Designing a minibinder against beta-phosphoglucomutase

How can a small helical protein hold on to a surface where oily side chains lie beside charged ones and exposed backbone? It has to cover the nonpolar groups while leaving the polar groups with partners, either from the binder or from water. This is the problem posed by a site on beta-phosphoglucomutase from Bacteroidota, approached here with a 68-residue minibinder.

Target sequence, possibly one domain of the protein: MKAFLFDLNGTMIHDMDYHTRAWQRLFNEELGGQFTYEEVKPQMYGKNQEVLVRMFGPERFSPAEMDQLSRRKEERYQAEYRPHLQLLPGLLAFLRAAKAQGIPVAIGSAAIPFNIDFVLDGLDIRQYVQAVVSADDVTESKPHPETFLKAAAALGVQPQDCVVFEDVPKGAEAARNAGMSCVVLTTTHQVAEFDYLDNVLHFAADFRDPFFRQLL

Starting binder: MDEKELTEELYEELKSGEFPDVKSVFRALRFVNKMESAFAAEFGSEDSEYKEQFRRMRILLLRKMRAL

Backbone model:
Amino acid sequence: MKAFLFDLNGTMIHDMDYHTRAWQRLFNEELGGQFTYEEVKPQMYGKNQEVLVRMFGPERFSPAEMDQLSRRKEERYQAEYRPHLQLLPGLLAFLRAAKAQGIPVAIGSAAIPFNIDFVLDGLDIRQYVQAVVSADDVTESKPHPETFLKAAAALGVQPQDCVVFEDVPKGAEAARNAGMSCVVLTTTHQVAEFDYLDNVLHFAADFRDPFFRQLL
Amino acid sequence: MDEKELTEELYEELKSGEFPDVKSVFRALRFVNKMESAFAAEFGSEDSEYKEQFRRMRILLLRKMRAL
Repeated sequence: MKAFLFDLNGTMIHDMDYHTRAWQRLFNEELGGQFTYEEVKPQMYGKNQEVLVRMFGPERFSPAEMDQLSRRKEERYQAEYRPHLQLLPGLLAFLRAAKAQGIPVAIGSAAIPFNIDFVLDGLDIRQYVQAVVSADDVTESKPHPETFLKAAAALGVQPQDCVVFEDVPKGAEAARNAGMSCVVLTTTHQVAEFDYLDNVLHFAADFRDPFFRQLL
Repeated sequence: MDEKELTEELYEELKSGEFPDVKSVFRALRFVNKMESAFAAEFGSEDSEYKEQFRRMRILLLRKMRAL
């Protein structure tokens, strides 16, 4: 039985600029920074606390202060992104087609439930998703296969019957390590960055690509 | 038959096979991935020889798909 496993950020939605702006505004408006967008953008990796430590040093904030700042950052992100929240072009039609054919769908994401719920409820697409595996559900991060293996198990399908949708090399590698084929959305990375992988079926800019009808 | 002989025979079967559409290629990829899992269970996940043969099988199938 075929199944579809989606990463969220950069795959279902294109929201990375809003994360960068949420941090930039927090840094400059609340923390006395004078950072440009281009100075913040390269720092958008790792945990929220690690971002704060890289930008302000390891002694500026207590752990409790970093938790409060991280929460405010995510609230800023959601407030700013909410009026712009949308799926990548063609994805809604693809989800509807998968549902019509009885193809089960899961999300396997490094995002926390707070942000996953924001997307699913904000877009009213929860009816198209049968399982969610979040950062809270796994002990190993991509490229470890745990996220996608747990997503397949939650759908009651075998790994070889899954197609993963991803936008980053470590995510596509997690799919390979899970024994799964992958389709890559070219939203954040270049095709050449995936050359070391043997499980990528296709590269697409969005879900309007004719390849997606051939998967159904 | 050893793991090398088994994987070489499978590779040759795929090479000579006909794959008229994306769905037929995907069915073959599902089979290849299932067989690699079975080899990992039988021969251990540390053996790189069969892993390279399954990698070659996937690349072969992807090339056939892109030629459609």

All structures and outcomes here are computed, with a model's score for the interface standing in for any measurement of binding.

The starting binder meets the target with its second and third helices. Helix 2 runs past the target's Phe211, Gln214, Val163, Gln160 and Asp161, while helix 3 faces its Asp198 and Leu201. Each candidate is made from the best design so far, called the reference, and compared with it. All mutations are in the binder.

Candidate 1. What does Phe26Lys do in helix 2? Prediction: it scores far below the reference. The binder's Phe26 rests against Val163 on a target strand, and with lysine the model finds no reliable placement for the binder. A flexible, charged chain is probably a poor substitute for a flat, nonpolar ring against valine. Phe26 stays.

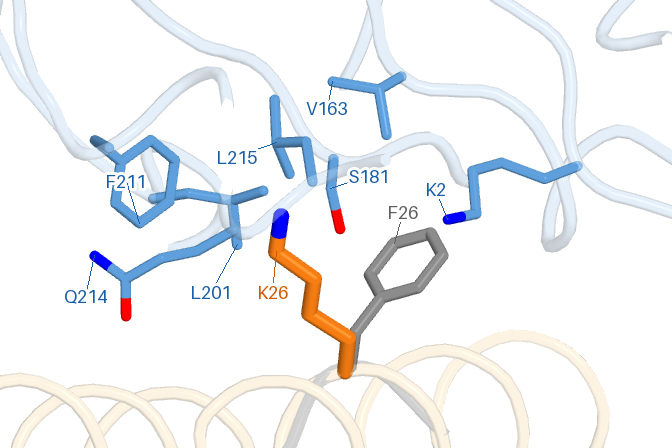
Phe26Lys near the target's Val163, Leu201 and Phe211, with the old side chain gray, the new one orange and target residues blue. The close-ups each come from a single predicted structure, whose polar contacts are dashed; only those that persist from model to model count as bonds in the text.

Candidate 2. How does Val22Trp, also in helix 2, fare? Prediction: it scores above the reference. Valine touches the target's Phe211 and Gln214. Tryptophan keeps these contacts, extends to Leu201 and Leu215, and forms a hydrogen bond to the backbone of Gln214. Its broad ring and NH group plausibly suit a nonpolar patch edged by backbone. This candidate becomes the reference.

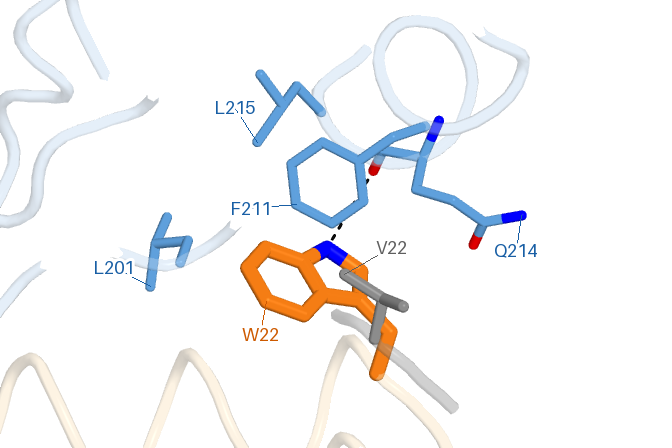
Val22Trp with the target's Leu201, Phe211, Gln214 and Leu215.

Candidate 3. What follows from Arg58Gln in helix 3? Prediction: the candidate is far inferior by the score. The binder's Arg58 lies against the target's Asp198 and forms a salt bridge with it. Glutamine is shorter and neutral, so it cannot supply that charge pairing, which may be why the modelled complex becomes uncertain. Arg58 is kept.

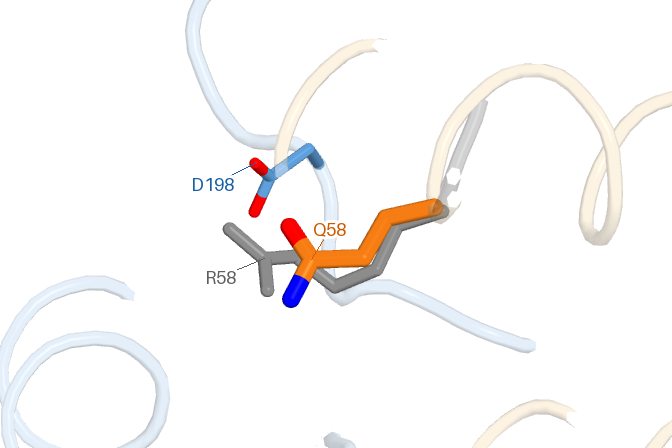
Arg58Gln beside the target's Asp198.

Candidate 4. What is the effect of Arg66Phe, near the end of helix 3? Prediction: it scores well below the reference. In the Trp22 design, the binder's Arg66 makes a hydrogen bond to the backbone of the target's Val200. A phenyl ring has no donor for such a bond, and the model no longer settles on a binding arrangement. The reference is unchanged.

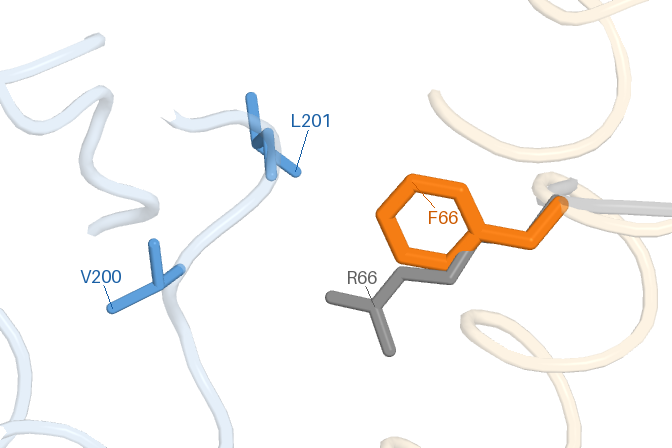
Arg66Phe with the target's Val200 and Leu201.

Candidate 5. How do Phe26Tyr, Arg55Trp and Arg58Phe act together? Prediction: by the score, the combination is greatly inferior. In the reference, both binder arginines form salt bridges with the target's Asp198, and Arg55 also bonds to the backbone of its Tyr196. Aromatic rings remove those charges, while tyrosine adds a hydroxyl to the ring that meets Val163. No dependable complex emerges, and the loss cannot be assigned to any one mutation. None is kept.

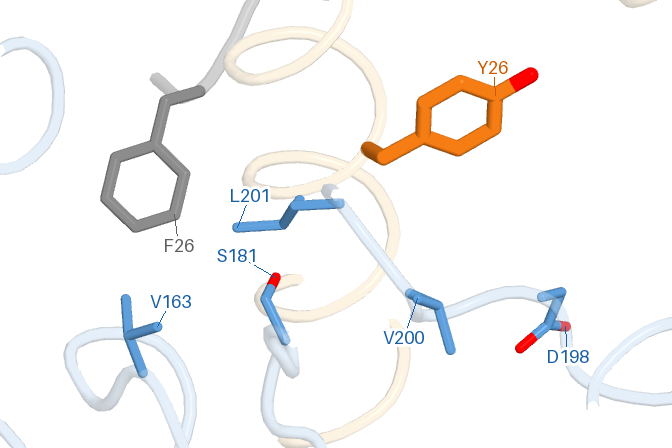
Phe26Tyr with the target's Val163, Ser181 and Leu201.

Candidate 6. What happens with Asn33Asp in helix 2? Prediction: the candidate scores far below the reference. The binder's Asn33 sits against the target's Gln160 and Gly179. Aspartate has nearly the same shape, yet it leaves the binder's position unresolved. The likely cause is chemical: it trades a hydrogen-bond donor for a negative charge, close to a loop that also lies near the target's Asp161. Asn33 remains.

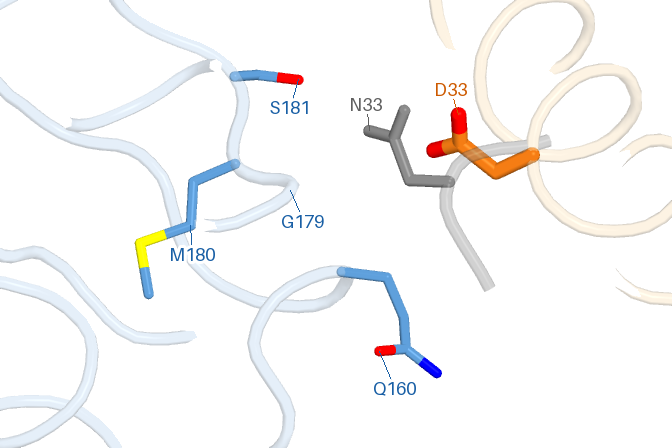
Asn33Asp with the target's Gln160, Gly179, Met180 and Ser181.

Candidate 7. How does Arg66Asn compare? Prediction: it is inferior by a wide margin in the score. Asparagine can donate a hydrogen bond, but it is probably too short to take over arginine's link to the target's Val200 backbone, and it has no charge. The model cannot place this binder with confidence, so polarity alone seems insufficient. Arg66 stays.

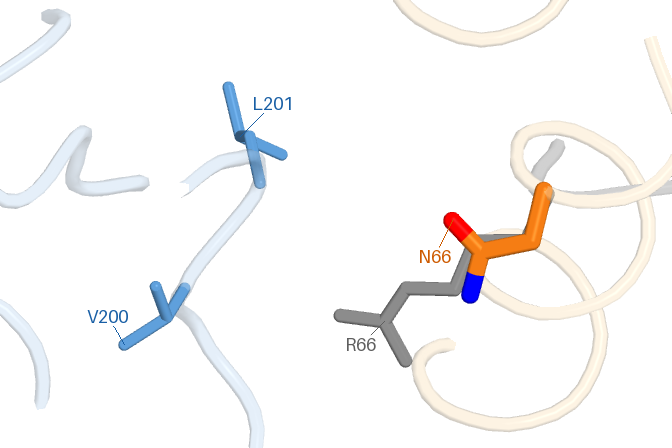
Arg66Asn near the target's Val200 and Leu201.

Candidate 8. What about Arg66Glu? Prediction: this candidate scores far below the reference. Glutamate is longer than asparagine, but its carboxylate accepts hydrogen bonds and cannot replace arginine as a donor to the target's Val200 backbone. It also reverses the charge on a helix that faces the target's Asp198. Either change could explain the lack of a credible complex, and the mutation is dropped.

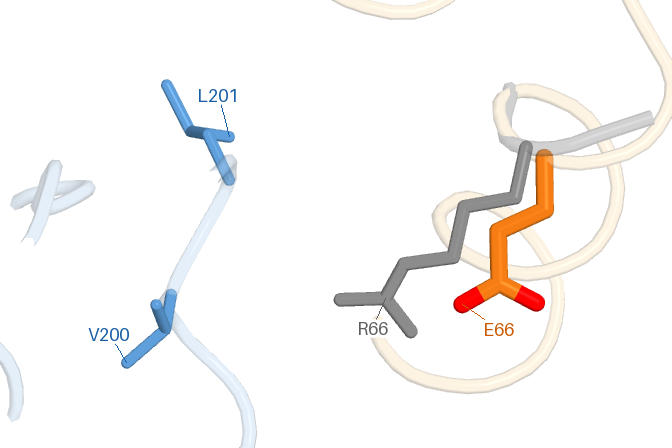
Arg66Glu alongside the target's Val200 and Leu201.

Candidate 9. What comes of combining Asn33Gly, Arg58Lys and Leu62Ala? Prediction: the set scores a long way below the reference. Glycine removes the side chain that meets the target's Gln160 and Gly179, and alanine shortens the one that meets its Leu201. Lysine keeps the charge facing Asp198 but changes its reach and geometry. The resulting complex is too uncertain to interpret, and lysine's own effect stays unknown. All three are discarded.

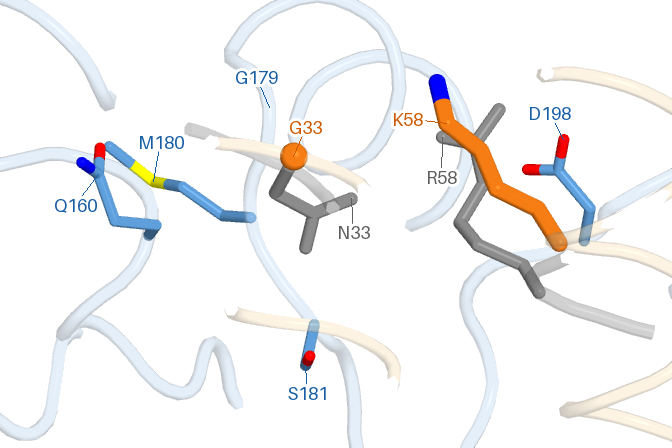
Asn33Gly and Arg58Lys with the target's Gln160, Gly179 and Asp198.

Candidate 10. How does Arg66Leu fare? Prediction: it is much inferior by the score. Leucine favors helices, but it cannot hydrogen-bond to the target's Val200 backbone, and no firm placement results. Aromatic, amide, acidic and aliphatic replacements all fare alike here, suggesting that this reference depends on arginine's long, positively charged donor group. Arg66 is retained.

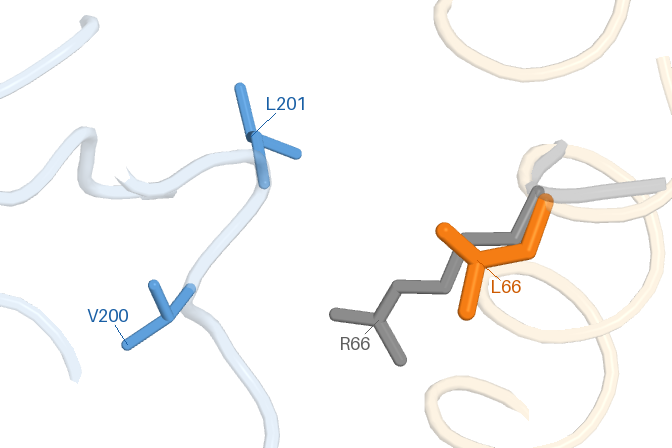
Arg66Leu next to the target's Val200 and Leu201.

Candidate 11. What does Leu29Glu do in helix 2? Prediction: it scores far below the reference. The binder's Leu29 only grazes the target's Leu201, so that contact hardly explains why the model loses confidence in the whole complex. Glutamate may bring charge into a sheltered, nonpolar space, or it may disturb the binder's own fold. Leu29 stays.

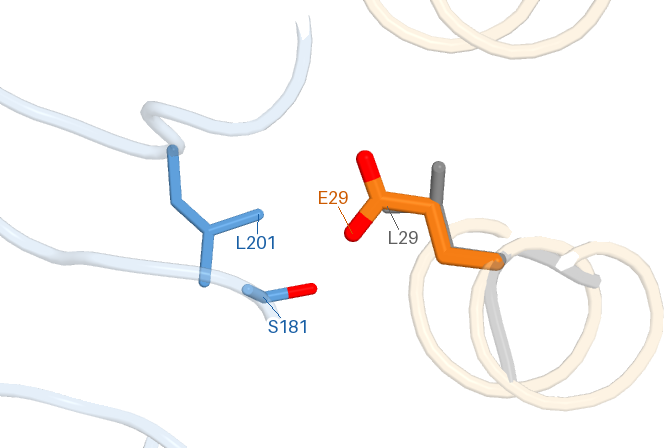
Leu29Glu with the target's Ser181 and Leu201.

Candidate 12. What is the joint effect of Arg30Gln, Arg55His and Ile59Lys? Prediction: the candidate is superior by the score. In helix 2, Arg30 touches the target's Gln160 and forms a salt bridge with Asp161, whereas Gln30 hydrogen-bonds to Asp161 and the backbone of Met1. In helix 3, His55 gives up arginine's salt bridge to Asp198 and its bond to the Tyr196 backbone, but still rests against Asp198 and hydrogen-bonds to it. Lys59 makes fuller contact with Asp198 than isoleucine's glancing touch and brings positive charge nearby. These polar groups may fit the acidic surface better, though no single mutation can take the credit. All three enter the new reference.

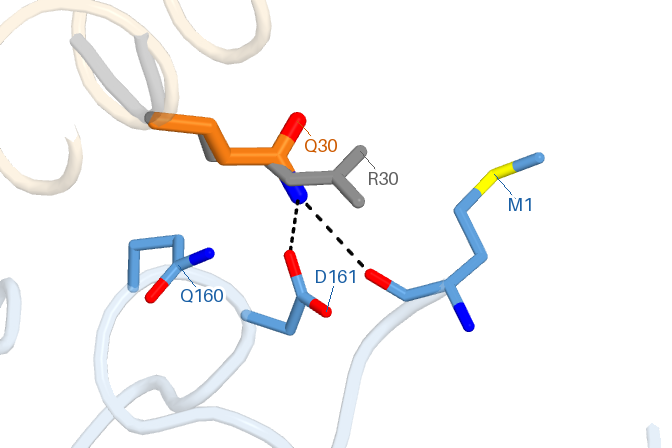
Arg30Gln with the target's Met1, Gln160 and Asp161.

Candidate 13. What happens when Trp22Val restores the starting residue? Prediction: it scores above the reference. In that reference, Trp22 touches the target's Phe211, Gln214 and Leu215, but no longer reaches Leu201 or bonds to the Gln214 backbone. Valine covers the same residues, and the binder's Lys23 gains a hydrogen bond to the backbone of the target's Leu216. Tryptophan's earlier advantage therefore seems to depend on the rest of the interface, and with the preceding mutations in place a smaller side chain may let the helix sit better. Val22 is carried forward.

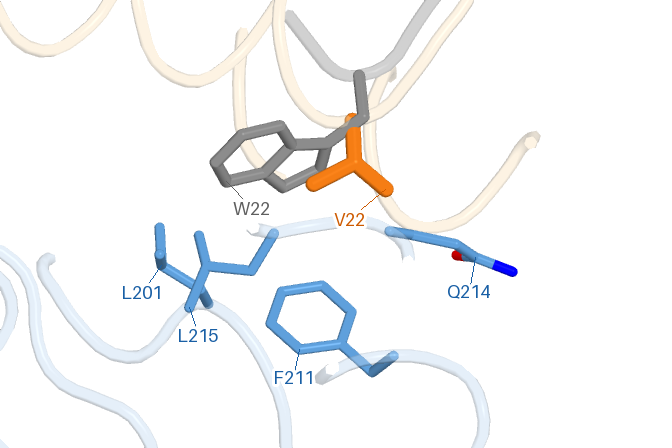
Trp22Val with the target's Leu201, Phe211, Gln214 and Leu215.

Candidate 14. How do Phe26Gln, His55Phe and Arg58Tyr perform together? Prediction: they score far below the reference. Glutamine puts a polar amide where a ring meets the target's Val163. The other mutations remove the groups that give Asp198 a hydrogen bond from position 55 and a salt bridge from position 58. Any of these could account for the model's failure to locate the binder reliably. The reference stands.

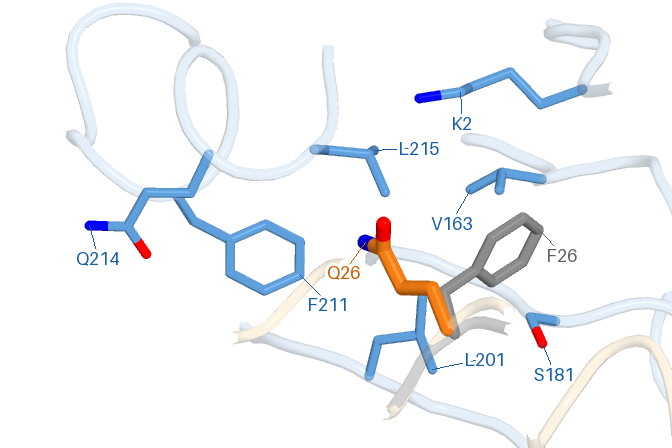
Phe26Gln among the target's Val163, Leu201 and Phe211.

Candidate 15. What does Leu62Trp do in helix 3? Prediction: by the score it is far inferior. The binder's Leu62 fits against the target's Asp198 and Leu201, and with tryptophan no convincing complex forms in the model. Both side chains are hydrophobic, so size and shape are the likely issue: the large ring may hold the helix away from this loop. Leu62 is kept.

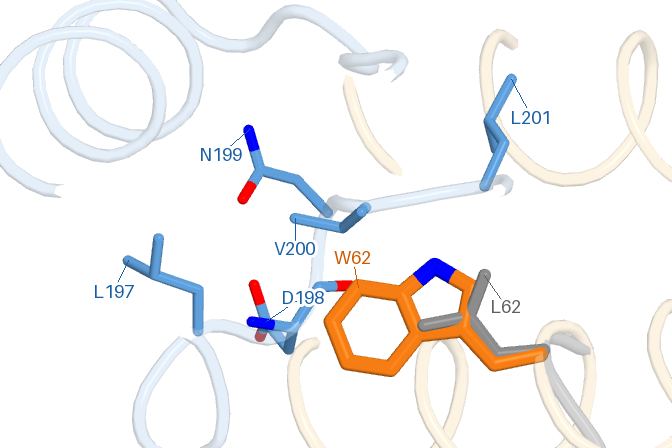
Leu62Trp beside the target's loop from Leu197 to Leu201.

Candidate 16. How does Lys34Trp in helix 2 compare? Prediction: it scores about level with the reference. Lysine and tryptophan each lie against the target's Gln160, and the ring finds no new partner. Tolerance of so different a side chain suggests a fairly exposed position where charge matters little. With no clear gain, Lys34 stays.

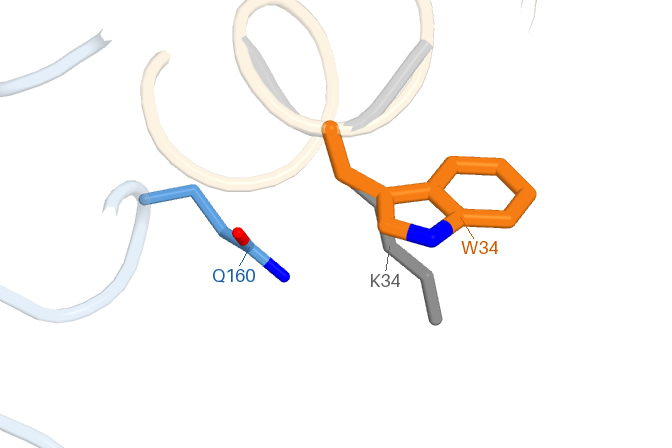
Lys34Trp next to the target's Gln160.

Candidate 17. What results from Phe26Trp, Leu62Pro and Met65Ile? Prediction: the combination scores well below the reference. The original residues provide nonpolar contact with the target: Phe26 with Val163, Leu62 with Leu201, and Met65 with Leu201 and Phe211. Tryptophan adds bulk, isoleucine replaces a flexible chain with a branched one, and proline tends to break helices. The binder's placement becomes doubtful, and although proline is a natural suspect, the effects cannot be separated. None is adopted.

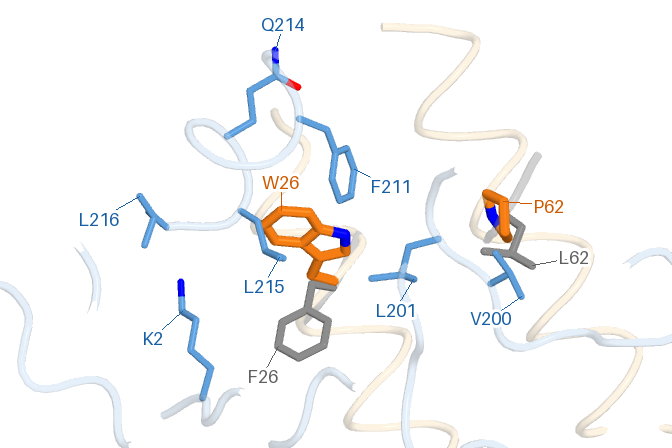
Phe26Trp and Leu62Pro with the target's Val200, Leu201 and Phe211.

Candidate 18. What does Phe26Pro do? Prediction: it is greatly inferior by the score. Proline removes the ring that covers the target's Val163 and lacks the backbone NH that helps hold helix 2 together. Lost contact, a distorted helix or both could explain why the model offers no trustworthy complex. Phe26 remains.

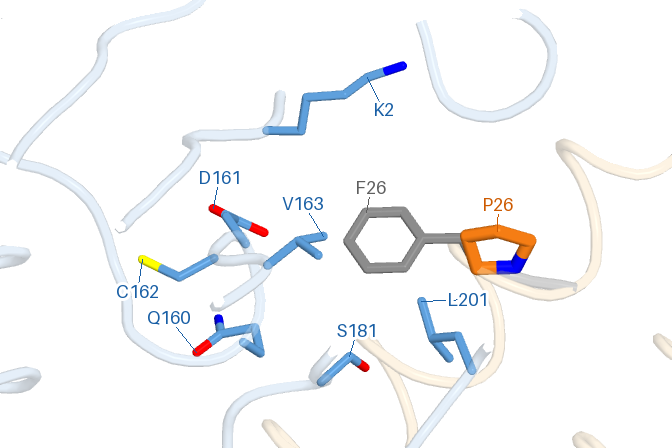
Phe26Pro near the target's Asp161, Cys162, Val163 and Leu201.

The best design overall is candidate 13, which scores far above the starting binder and has a confidently predicted interface. It differs from the start by Arg30Gln, Arg55His and Ile59Lys, with position 22 back at valine.

Final binder: MDEKELTEELYEELKSGEFPDVKSVFRALQFVNKMESAFAAEFGSEDSEYKEQFHRMRKLLLRKMRAL

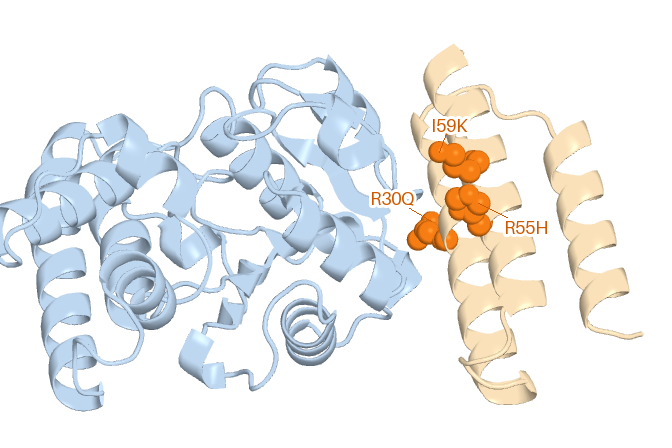
The whole final complex, with the target pale blue, the binder pale orange and the side chains that differ from the start as orange spheres.

What does this target want from a binder? The predictions favor well-fitted nonpolar side chains over its Val163, Leu201, Phe211 and Leu215, supplied by the binder's Val22, Phe26, Leu62 and Met65. Every candidate that alters Phe26 scores far lower, although only lysine and proline are tried alone. The preferred size at position 22 depends on the rest of the design, and valine suits the final one.

Around that patch, the predictions favor hydrogen-bonding and positive groups. The target's Asp198 is met by the binder's Arg58, with His55 and Lys59 beside it. The binder's Gln30 bonds to Asp161 and the Met1 backbone, though it is supported only as a set with His55 and Lys59. Its neutral Asn33 lies against Gln160, and its Lys23 bonds to the Leu216 backbone. Arg66 is worth keeping, with the caution that its replacements are all tried in the Trp22 design and its Val200 bond does not appear in the final model. Position 34 looks permissive.

The changes to avoid, by these predictions, are negative charge at binder positions 29, 33 and 66, loss of the charge at 58, tryptophan's bulk at 62, and lysine or proline in place of the ring at 26.